The target was a chemotaxis protein from Cereibacter, or possibly one domain of it.

Target sequence: MSGPQTTPLRVVLERLAVQLDRLAAMSGEIEEAVGHDIAAAGGRLGGGEILQSLDDLVQSLAGLTAYVGRLGQDMGMEPMVNIHDAVAAVRQRSLATALAGQECERVESGSADFF

Starting nanobody, numbered sequentially along the chain: QVQLQESGGGLVQAGGSLRLSCAVSGSGFDIIEMDWYRQAPGKQRELVASLFIGDNTKYADSVKGRFTITRDNAKNTVYLQMNSLKPEDTAVYYCHAKGIPPYGDDEYYHYWGQGTQVTVSS

The two are predicted to dock like this:
């Protein structure tokens, strides 16, 4: 007897939203740090294009998080999906593990993930 | 192993403001929703505000426009800003988290703080 080869779409979306939220937070911290360095240099670093690109990235990740999170919250019917091939396409092993809902071999920091 | 610790409750005059904090610690679960509930003596616990992953929010009609739920990821803390307080807002306020395990099955897990008292005098 094989175990389930499918995952509720709600869970797929919730796992994805968690990862997108982490990326949005990380990109925001990078944008803040870069913006601080440009301001400290009085604008002489010339980083305008990179700051615009960072802002676009932050906004895009936040928008994707909101979109995916809303889909997971409002789902009235829970279709089941096979995620095997989709997970296998993810090269970053820690991300693939998180999206698959599998145990990560990383040492935990002792904090719960907060969004 | 997620722990929630509320703070910021107290006594405040009607029309005043108060900010509750919920510090989140522990490990093992991805939190997808943070909520504030309240319970007045002799009443059922009621949902006051929700903050969902992606920062969508929902509020009880009785507090809409007066209360705001926000988060600070750097501090692992969720806040409830309560403005224009009324005696009817007097209650114990509870922080609640809904999580999914980072691995395994798809069951929701629920975590509760111990509560903080808010008293609004007329």
């Amino acid at each position: 007897m094989s175990g389930p080869q499918t995952t509720p779409l709600r869970v797929v979306l919730e796992r994805l939203a968690v990862q997108l939220d982490r990326l949005a937070a990380m990109s925001g911290e990078i944008e803040e740090a870069v913006g601080h360095d440009i301001a400290a240099a009085g604008g002489r670093l010339g980083g305008g294009e990179i700051l615009q690109s960072l802002d676009d990235l932050v906004q895009s990740l936040a928008g994707l998080t909101a979109y995916v999170g809303r889909l997971g919250q409002d789902m009235g019917m829970e279709p089941m999906v096979n995620i095997h091939d989709a997970v296998a396409a993810v090269r970053q092993r820690s991300l693939a593990t998180a999206l698959a809902g599998q145990e990560c071999e990383r040492v935990e920091s002792g904090s719960a993930d907060f969004f | 192993q997620v722990q929630l610790q509320e703070s910021g409750g107290g006594l405040v005059q009607a029309g005043g403001s108060l900010r509750l904090s919920c510090a989140v610690s522990g490990s093992g679960f991805d939190i997808i929703e943070m909520d504030w509930y309240r319970q007045a003596p002799g009443k059922q616990r009621e949902l006051v505000a929700s903050l969902f992953i992606g920062d969508n929010t929902k509020y009880a009609d009785s507090v809409k426009g007066r209360f705001t739920i926000t988060r600070d990821n750097a501090k692992n803390t969720v806040y409830l800003q309560m403005n224009s307080l009324k005696p009817e807002d007097t209650a114990v306020y509870y922080c609640h988290a809904k999580g999914i395990p980072p691995y395994g099955d798809d069951e929701y897990y629920h975590y509760w703080g111990q509560g903080t008292q808010v008293t609004v005098s007329s």

All structures and outcomes described here were predicted by computation, and none was measured in the laboratory.

## Trial 1: Position 27

The first mutation changed serine 27 to phenylalanine in the binder's CDR1, where the serine grazed target residues Gly110, Ser111 and Ala112. Set against the parent sequence (the best design so far), the variant was indistinguishable in predicted binding. The ring merely brushed target Ser111 and Ala112, apparently finding no pocket to fill, and was not kept.

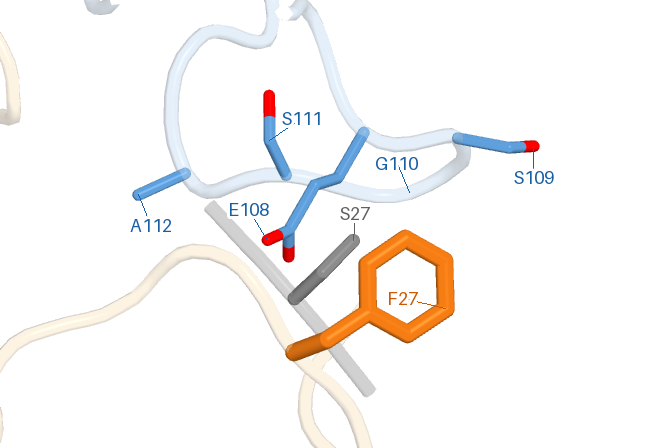
Serine 27 to phenylalanine near target Gly110, Ser111 and Ala112, with the old side chain in gray, the new one in orange and target residues in blue. The close-ups each come from a single predicted structure, whose polar contacts are dashed; some don't hold up in repeat predictions, and the text doesn't count them.

## Trial 2: Position 53

Isoleucine 53 in CDR2, which lay against target Ala17, Val18, Asp21 and Phe115, was changed to tyrosine. The predicted verdict was reduced binding, and the isoleucine stayed. The variant could not be placed reliably on the target. A long, rigid ring may have fitted this largely nonpolar patch less well than a compact, branched side chain.

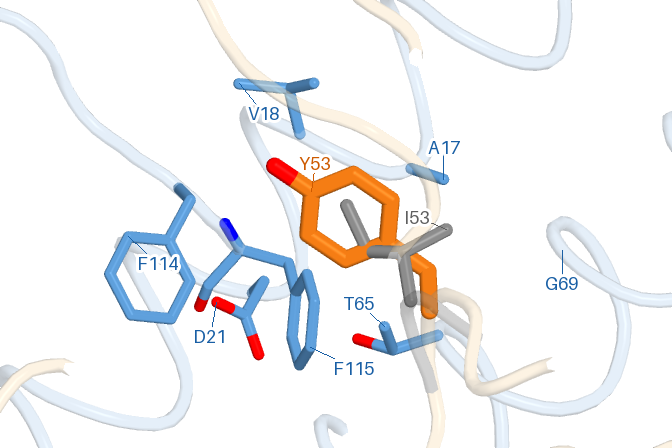
Isoleucine 53 to tyrosine, with target Ala17, Val18, Asp21 and Phe115.

## Trial 3: Positions 30, 103 and 104

This trial combined aspartate 30 to phenylalanine in CDR1 with tyrosine 103 to isoleucine and glycine 104 to serine in CDR3. The aspartate touched target Val18 and sat near the like charge of Asp113. The tyrosine rested on target Gln102 and Glu103, and the glycine made a backbone hydrogen bond with target Gly101.

Predicted binding was worse than that of the parent sequence, and all three mutations were dropped. No dependable pose emerged, and the loss could not be assigned to any one of them.

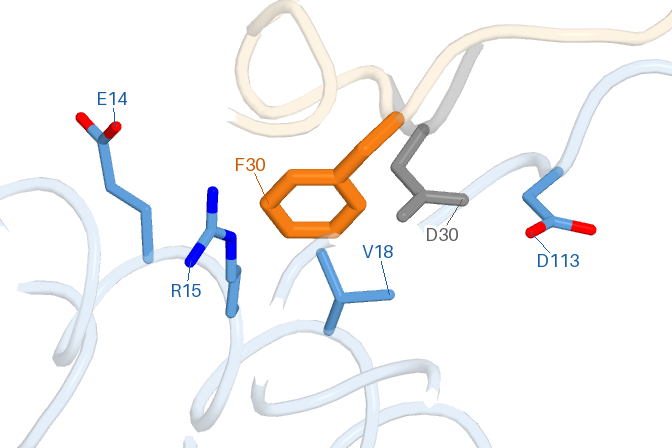
Aspartate 30 to phenylalanine, with the variant laid onto the earlier pose near target Glu14, Arg15, Val18 and Asp113.

## Trial 4: Position 53

The binder's isoleucine 53, still against target Ala17, Val18, Asp21 and Phe115, was changed to tryptophan. The modelled association deteriorated, and the mutation was discarded. As with tyrosine, the pose was uncertain, suggesting that this site had little room for a large aromatic group.

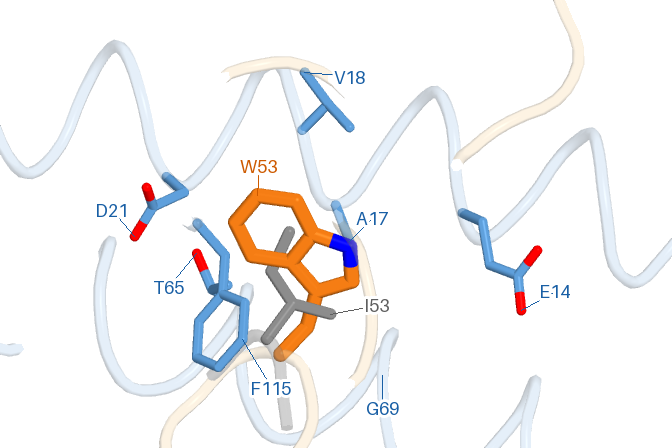
Isoleucine 53 to tryptophan, with target Ala17, Val18, Asp21 and Phe115.

## Trial 5: Position 106

The next mutation was aspartate 106 to asparagine in CDR3, where the aspartate made only glancing contact with target Pro8, Arg10 and Val11. Binding was expected to be better, and the variant became the parent sequence. The asparagine settled against target Pro8. A neutral amide is easier to shield from water than a carboxylate, which may have helped in this particular pose.

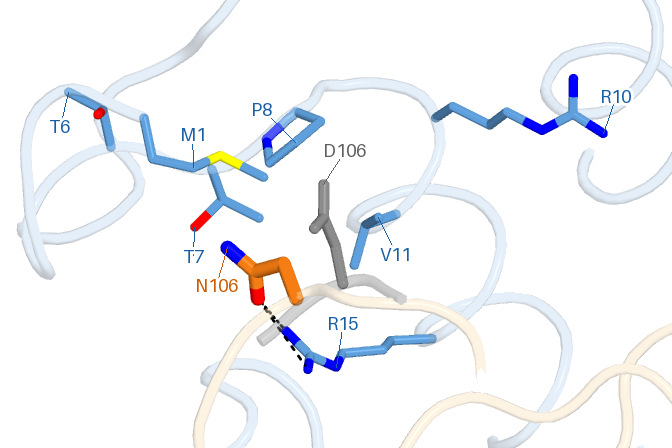
Aspartate 106 to asparagine, with target Pro8, Arg10, Val11 and Arg15.

## Trial 6: Position 51

Leucine 51 in CDR2, which touched Phe115 at the target's C-terminus, was changed to valine. The computed interaction was about as strong as in the parent sequence, which was retained. The shorter valine made no lasting contact with the target, and the pose shifted. The contact with the target's tail therefore appeared dispensable.

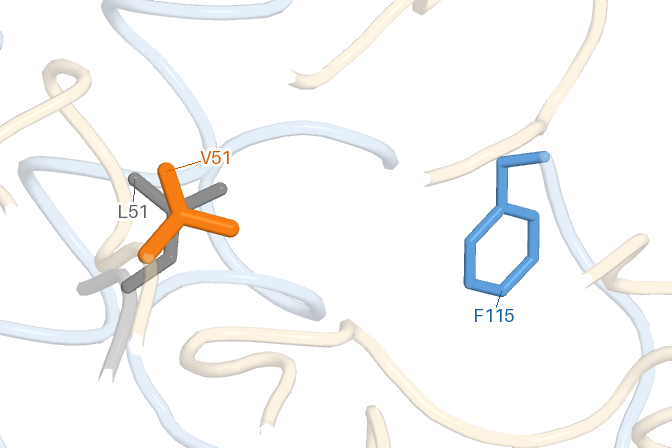
Leucine 51 to valine, with target Phe115.

## Trial 7: Position 52

Phenylalanine 52 in CDR2, which leaned on target Gln73, was changed to tyrosine. Compared with the parent sequence, the variant showed superior predicted binding and was carried forward. The tyrosine kept the contact with target Gln73, also rested on Gly69, and formed a hydrogen bond to Glu14. The added hydroxyl probably explained the gain, since it could bond to the carboxylate while the ring continued to lie against the neighboring helical surface.

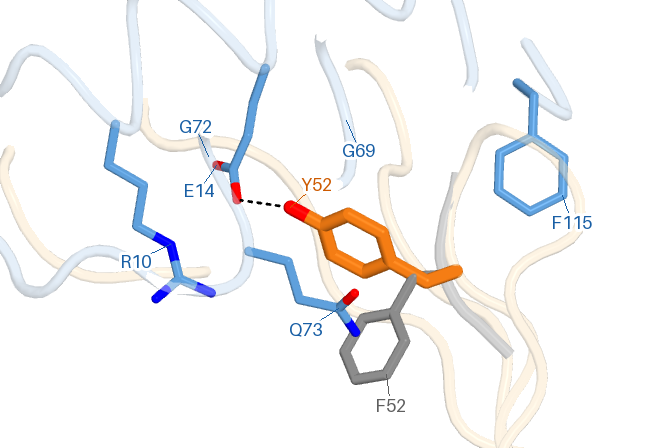
Phenylalanine 52 to tyrosine, with target Glu14, Gly69 and Gln73.

## Trial 8: Position 54

Glycine 54 in CDR2, lightly in touch with target Thr65 and Ala66, was changed to asparagine. The computed verdict was greatly reduced binding, and the glycine stayed.

The asparagine met target Ala66 and Gly69 and hydrogen-bonded to Gln73, while binder Asn73 gained a hydrogen bond to target Asp21. However, binder Asn56 lost its hydrogen bond and packing with target Arg70. A side chain so close to the helix may have displaced the loop at a cost that the new contacts could not repay.

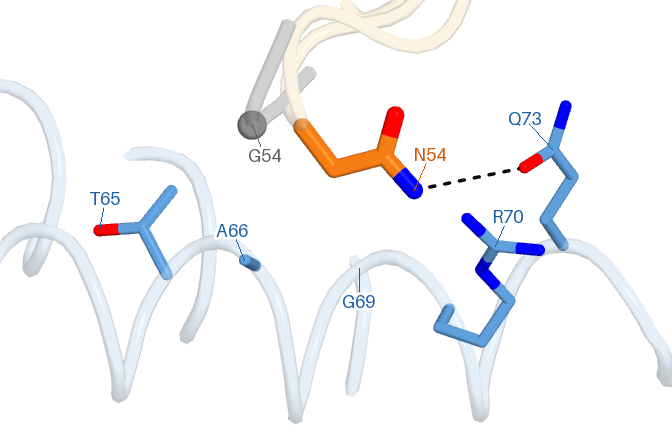
Glycine 54 to asparagine, with target Thr65, Ala66, Gly69, Arg70 and Gln73.

## Trial 9: Positions 55, 102 and 103

Aspartate 55 to glycine in CDR2 was combined with proline 102 to tyrosine and tyrosine 103 to aspartate in CDR3. The aspartate had no persistent target contact, and the proline skimmed target Arg15 and Gly101. The tyrosine now lay against target Gln5 and Gly101, with a backbone hydrogen bond to the latter. Predicted binding was better than that of the parent sequence, and all three mutations were adopted.

In a shifted pose, binder Gly55 remained clear of the target, while Tyr102 spread across target Arg15, Gly101, Gln102 and Glu103. Binder Asp103 kept the backbone bond, touched target Gln102 and Glu103, and hydrogen-bonded to the backbone of that glutamate despite their like charges.

Elsewhere, binder Asp30 gained a salt bridge to target Arg15, and binder Tyr52 gained packing on target Glu14 and a hydrogen bond to the backbone of Gln73. Binder Ile100 and Pro101 lost their contacts with target Glu14 and Val11, respectively. A closer fit around target Arg15 and the nearby loop was a plausible cause of the gain, but no single mutation could be credited.

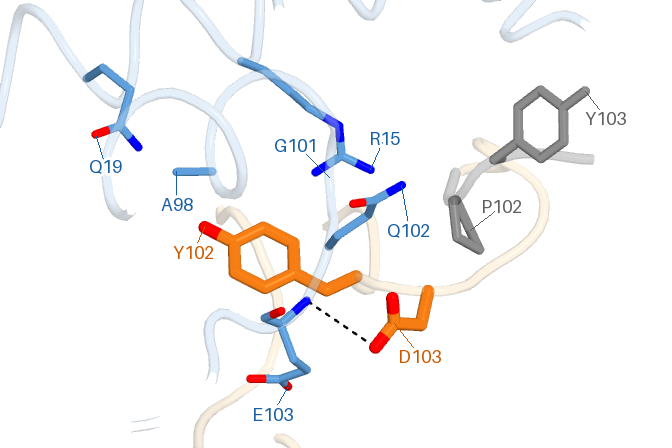
Proline 102 to tyrosine and tyrosine 103 to aspartate, with the old binder laid onto the new pose near target Arg15, Gly101, Gln102 and Glu103.

## Trial 10: Position 32

Isoleucine 32 in CDR1, which sat against target Glu14, was changed to leucine. The modelled association deteriorated sharply, and the mutation was rejected. Leucine still touched the glutamate, but the pose shifted. Binder Asn106 gained contact with target Pro8, while binder Tyr52 lost its hydrogen bond to target Glu14 and its packing on Glu14 and Gly69. Because the two side chains are isomers, shape was the likely cause.

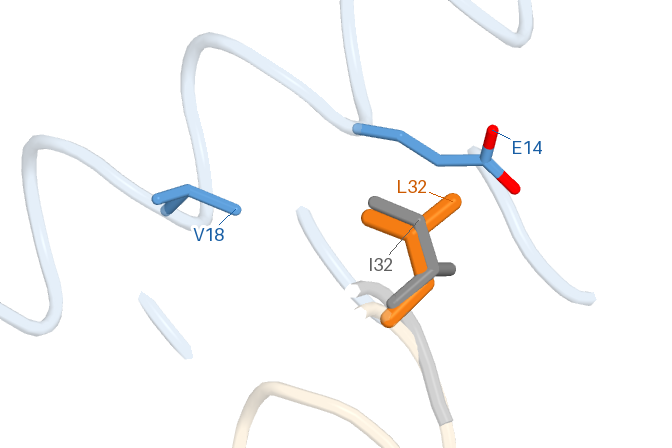
Isoleucine 32 to leucine, with target Glu14 and Val18.

## Trial 11: Position 30

The binder's aspartate 30, which formed a salt bridge with target Arg15 and touched Val18, was changed to methionine. Binding was expected to be far poorer, so the aspartate was kept. The binder took a different pose, with the methionine against target Gly69 and Gln73. An uncharged side chain could not preserve the salt bridge, which had probably helped to orient the binder.

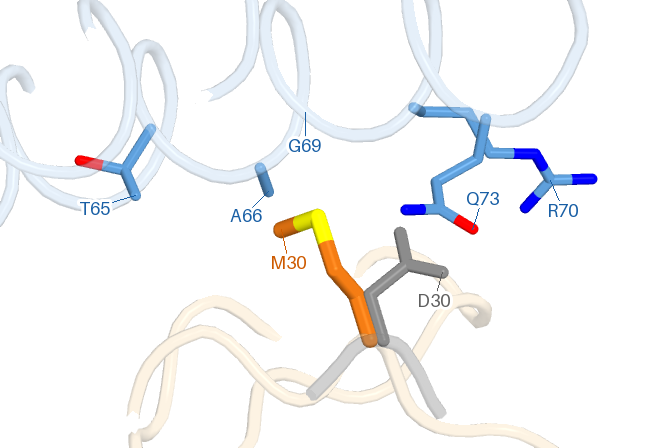
Aspartate 30 to methionine, with the old binder laid onto the new pose near target Gly69 and Gln73.

## Trial 12: Position 101

Proline 101 in CDR3, whose backbone hydrogen-bonded to target Arg15, was changed to isoleucine. The computed interaction was much weaker than in the parent sequence, and the proline remained.

The isoleucine did not stay in contact with the target. Although binder Asn106 picked up target Pro8, binder Asp30 lost its salt bridge, and binder Tyr52 and Ile100 lost packing on target Glu14 and Val11, respectively. Proline restricts the backbone and may have held the loop in a shape that supported these contacts.

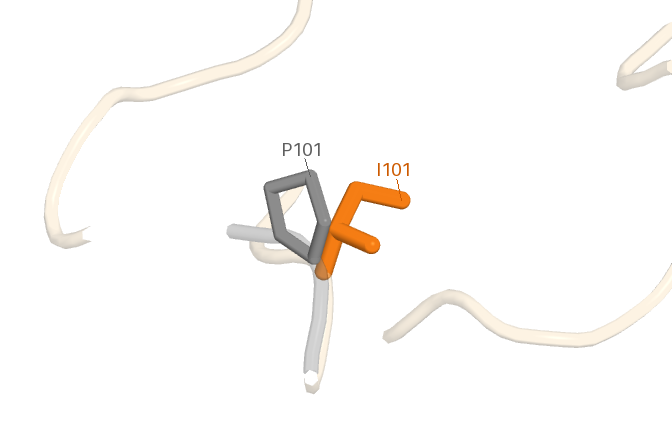
Proline 101 to isoleucine, with no target residue close enough to be drawn.

## Trial 13: Position 52

The binder's tyrosine 52 was changed to asparagine. The tyrosine lay against target Glu14, Gly69 and Gln73, hydrogen-bonding to Glu14 and to the backbone of Gln73. Set beside the parent sequence, the variant was inferior in predicted binding and was not kept.

The asparagine retained only a hydrogen bond to target Gln73. Binder Ile53 and Asn106 gained contacts with target Thr65 and Pro8, respectively, while binder Asp103 lost its packing on target Glu103. The amide seemed too short to span the site as tyrosine had.

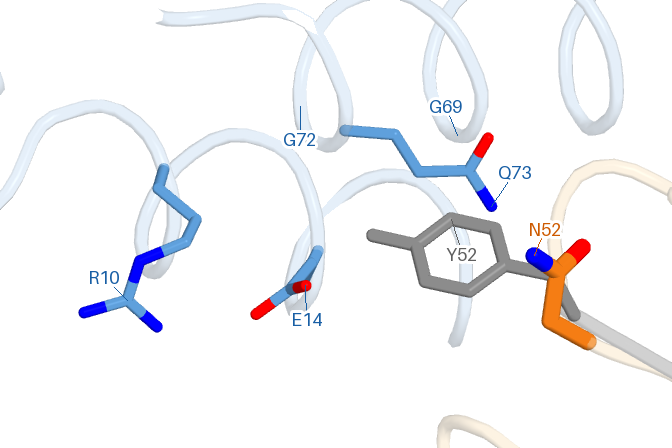
Tyrosine 52 to asparagine, with target Glu14, Gly69 and Gln73.

## Trial 14: Position 100

Isoleucine 100 in CDR3, nestled against target Val11 and Arg15, was changed to serine. The predicted verdict was severely reduced binding, and the isoleucine was retained.

The serine fell out of regular contact, and the pose shifted. Binder Asp30 lost its salt bridge, binder Tyr52 its bond to the backbone of target Gln73, and binder Asp103 its packing on target Glu103. A small polar residue probably could not cover the valine and the arginine's hydrocarbon stem.

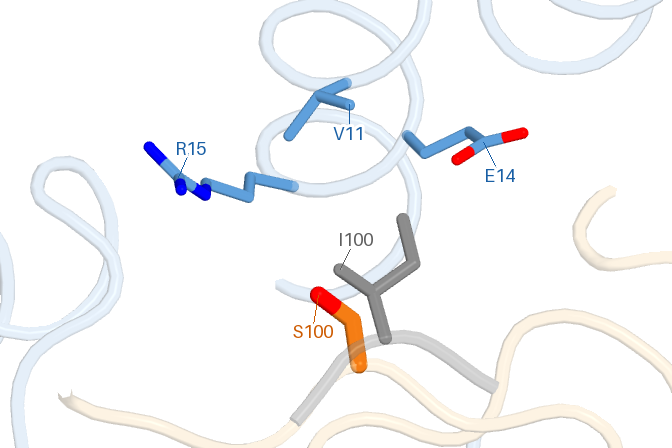
Isoleucine 100 to serine, with target Val11, Glu14 and Arg15.

## Trial 15: Position 106

The binder's asparagine 106, which now touched target Val11 and hydrogen-bonded to Arg15, was changed back to aspartate. Predicted binding was on par with that of the parent sequence, so the asparagine stayed. The aspartate kept the contact with target Val11 and formed a salt bridge with Arg15. The earlier advantage of asparagine thus seemed to depend on context, and in this pose the arginine may have compensated for the charge.

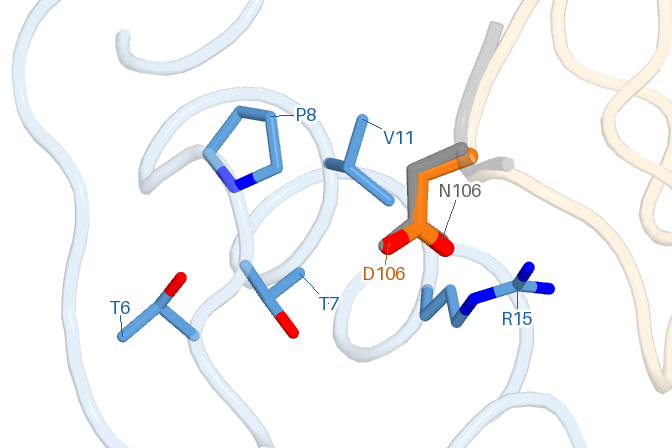
Asparagine 106 to aspartate, with target Val11 and Arg15.

## Trial 16: Position 28

Glycine 28 in CDR1, which only brushed target Glu103, was changed to leucine. The modelled association worsened, and the mutation was set aside.

The leucine found no stable partner, and the pose shifted. Binder Ile100 and Pro101 regained target Glu14 and Val11, respectively, but binder Asp30 lost its salt bridge. Binder Tyr52 also lost its packing on target Glu14 and its bond to the backbone of Gln73. The effect was presumably indirect, perhaps through a loop conformation that glycine adopts more easily.

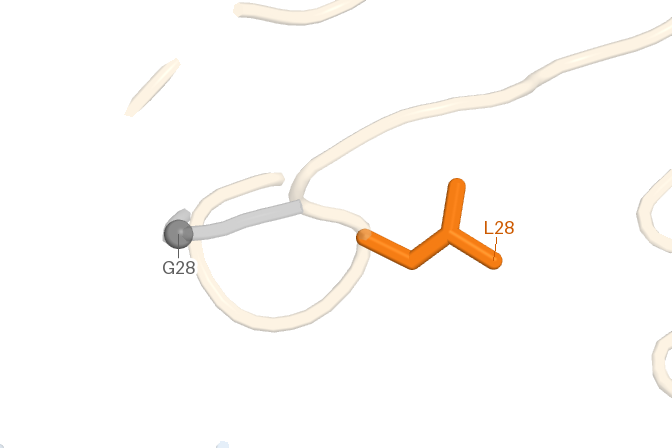
Glycine 28 to leucine, with the old binder laid onto the new pose and no target residue close enough to be drawn.

## Trial 17: Position 103

The binder's aspartate 103 was changed to glutamate. The aspartate hydrogen-bonded to the backbone at target Gly101 and Glu103 and touched Gln102 and Glu103, close to the latter's negative charge. Binding was expected to be comparable, and the parent sequence was unchanged. The longer side chain preserved these contacts and eased the close approach of like charges, which suggested that the repulsion had cost little.

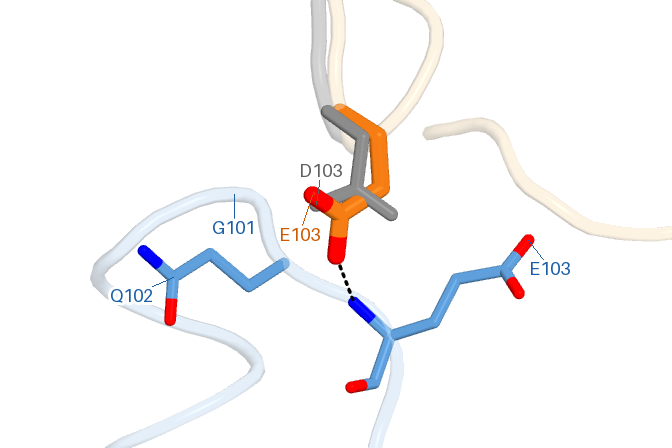
Aspartate 103 to glutamate, with target Gly101, Gln102 and Glu103.

## Trial 18: Positions 52, 101 and 102

This trial joined tyrosine 52 to tryptophan, proline 101 to tryptophan and tyrosine 102 to phenylalanine. Binder Tyr52 linked target Glu14 with Gly69 and Gln73, and the proline's backbone bonded to target Arg15. Binder Tyr102 covered that arginine and the target loop from Gly101 to Glu103. The computed interaction was far weaker than in the parent sequence, and none of the mutations was kept.

In the shifted pose, binder Trp52 touched only target Gln73, binder Trp101 only target Glu103, and binder Phe102 only target Arg15. Binder Asp30 lost its salt bridge, and binder Ile100 and Asp103 lost packing on target Val11 and Gln102, respectively. Replacing the proline had been costly in trial 12 and may have contributed here, but the effects could not be separated.

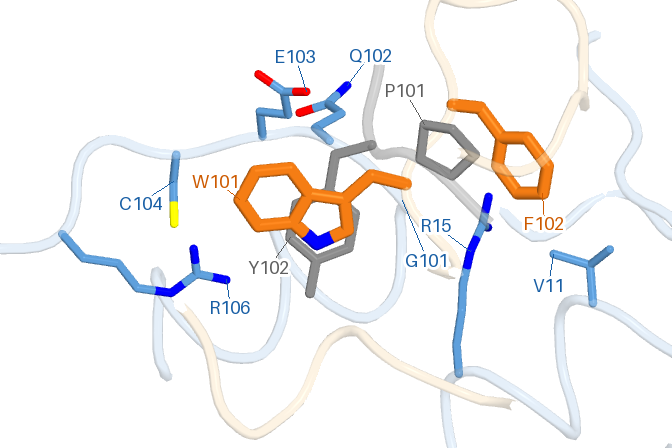
Proline 101 to tryptophan and tyrosine 102 to phenylalanine, with target Arg15, Gly101, Gln102 and Glu103.

## Trial 19: Position 32

The binder's isoleucine 32, in contact with target Glu14, was changed to histidine. Against the parent sequence, the variant was far inferior in predicted binding and was rejected. Its position on the target could not be established with confidence. Together with the leucine result, this suggested that the site depended on the particular shape of isoleucine.

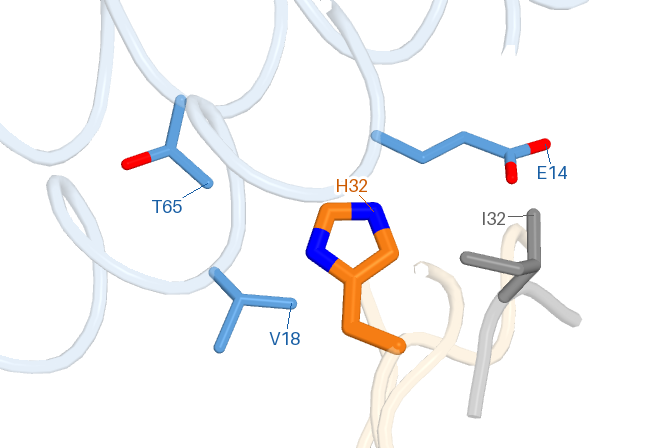
Isoleucine 32 to histidine, with target Glu14, Val18 and Thr65.

## The resulting design

The best design overall was the one formed in trial 9. It carried phenylalanine 52 to tyrosine, aspartate 55 to glycine, proline 102 to tyrosine, tyrosine 103 to aspartate and aspartate 106 to asparagine. It was predicted to bind far better than the starting nanobody, with a confidently modelled interface.

Final sequence: QVQLQESGGGLVQAGGSLRLSCAVSGSGFDIIEMDWYRQAPGKQRELVASLYIGGNTKYADSVKGRFTITRDNAKNTVYLQMNSLKPEDTAVYYCHAKGIPYDGDNEYYHYWGQGTQVTVSS

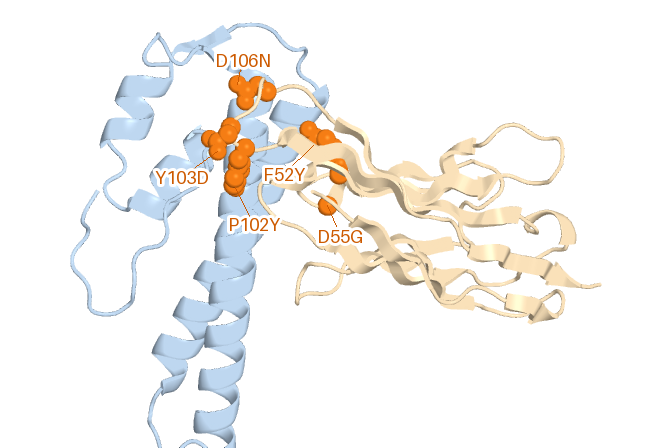
The whole final complex, with the target in pale blue, the binder in pale orange and the side chains that differ from the start as orange spheres.

The predictions favored a binder centered on the target's helical face from Arg10 to Asp21. Around target Arg15, they favored aspartate at binder position 30 for a salt bridge, isoleucine at 100 for nonpolar packing, proline at 101, and either asparagine or aspartate at 106. Around target Glu14, they favored isoleucine at 32 and tyrosine at 52, whose ring and hydroxyl tied the glutamate to the surface at Gly69 and Gln73. The target's Ala17 and Val18 patch preferred isoleucine at 53 to large aromatics.

The target loop from Gly101 to Glu103 accommodated tyrosine at binder position 102 and either acidic residue at 103, although the benefit of each was not isolated. Binder Arg71 paired with target Asp21, binder Tyr108 bonded to target Arg10 and Glu14, and binder Asn56 met target Arg70 and Gln73, but these positions were never varied.

The predictions argued against replacing the binder's glycines at 28 and 54, reshaping 32, enlarging 53, shortening 52 or 100, or removing the charge at 30 or the proline at 101. New contacts elsewhere did not compensate when the network around target Glu14 and Arg15 was disturbed.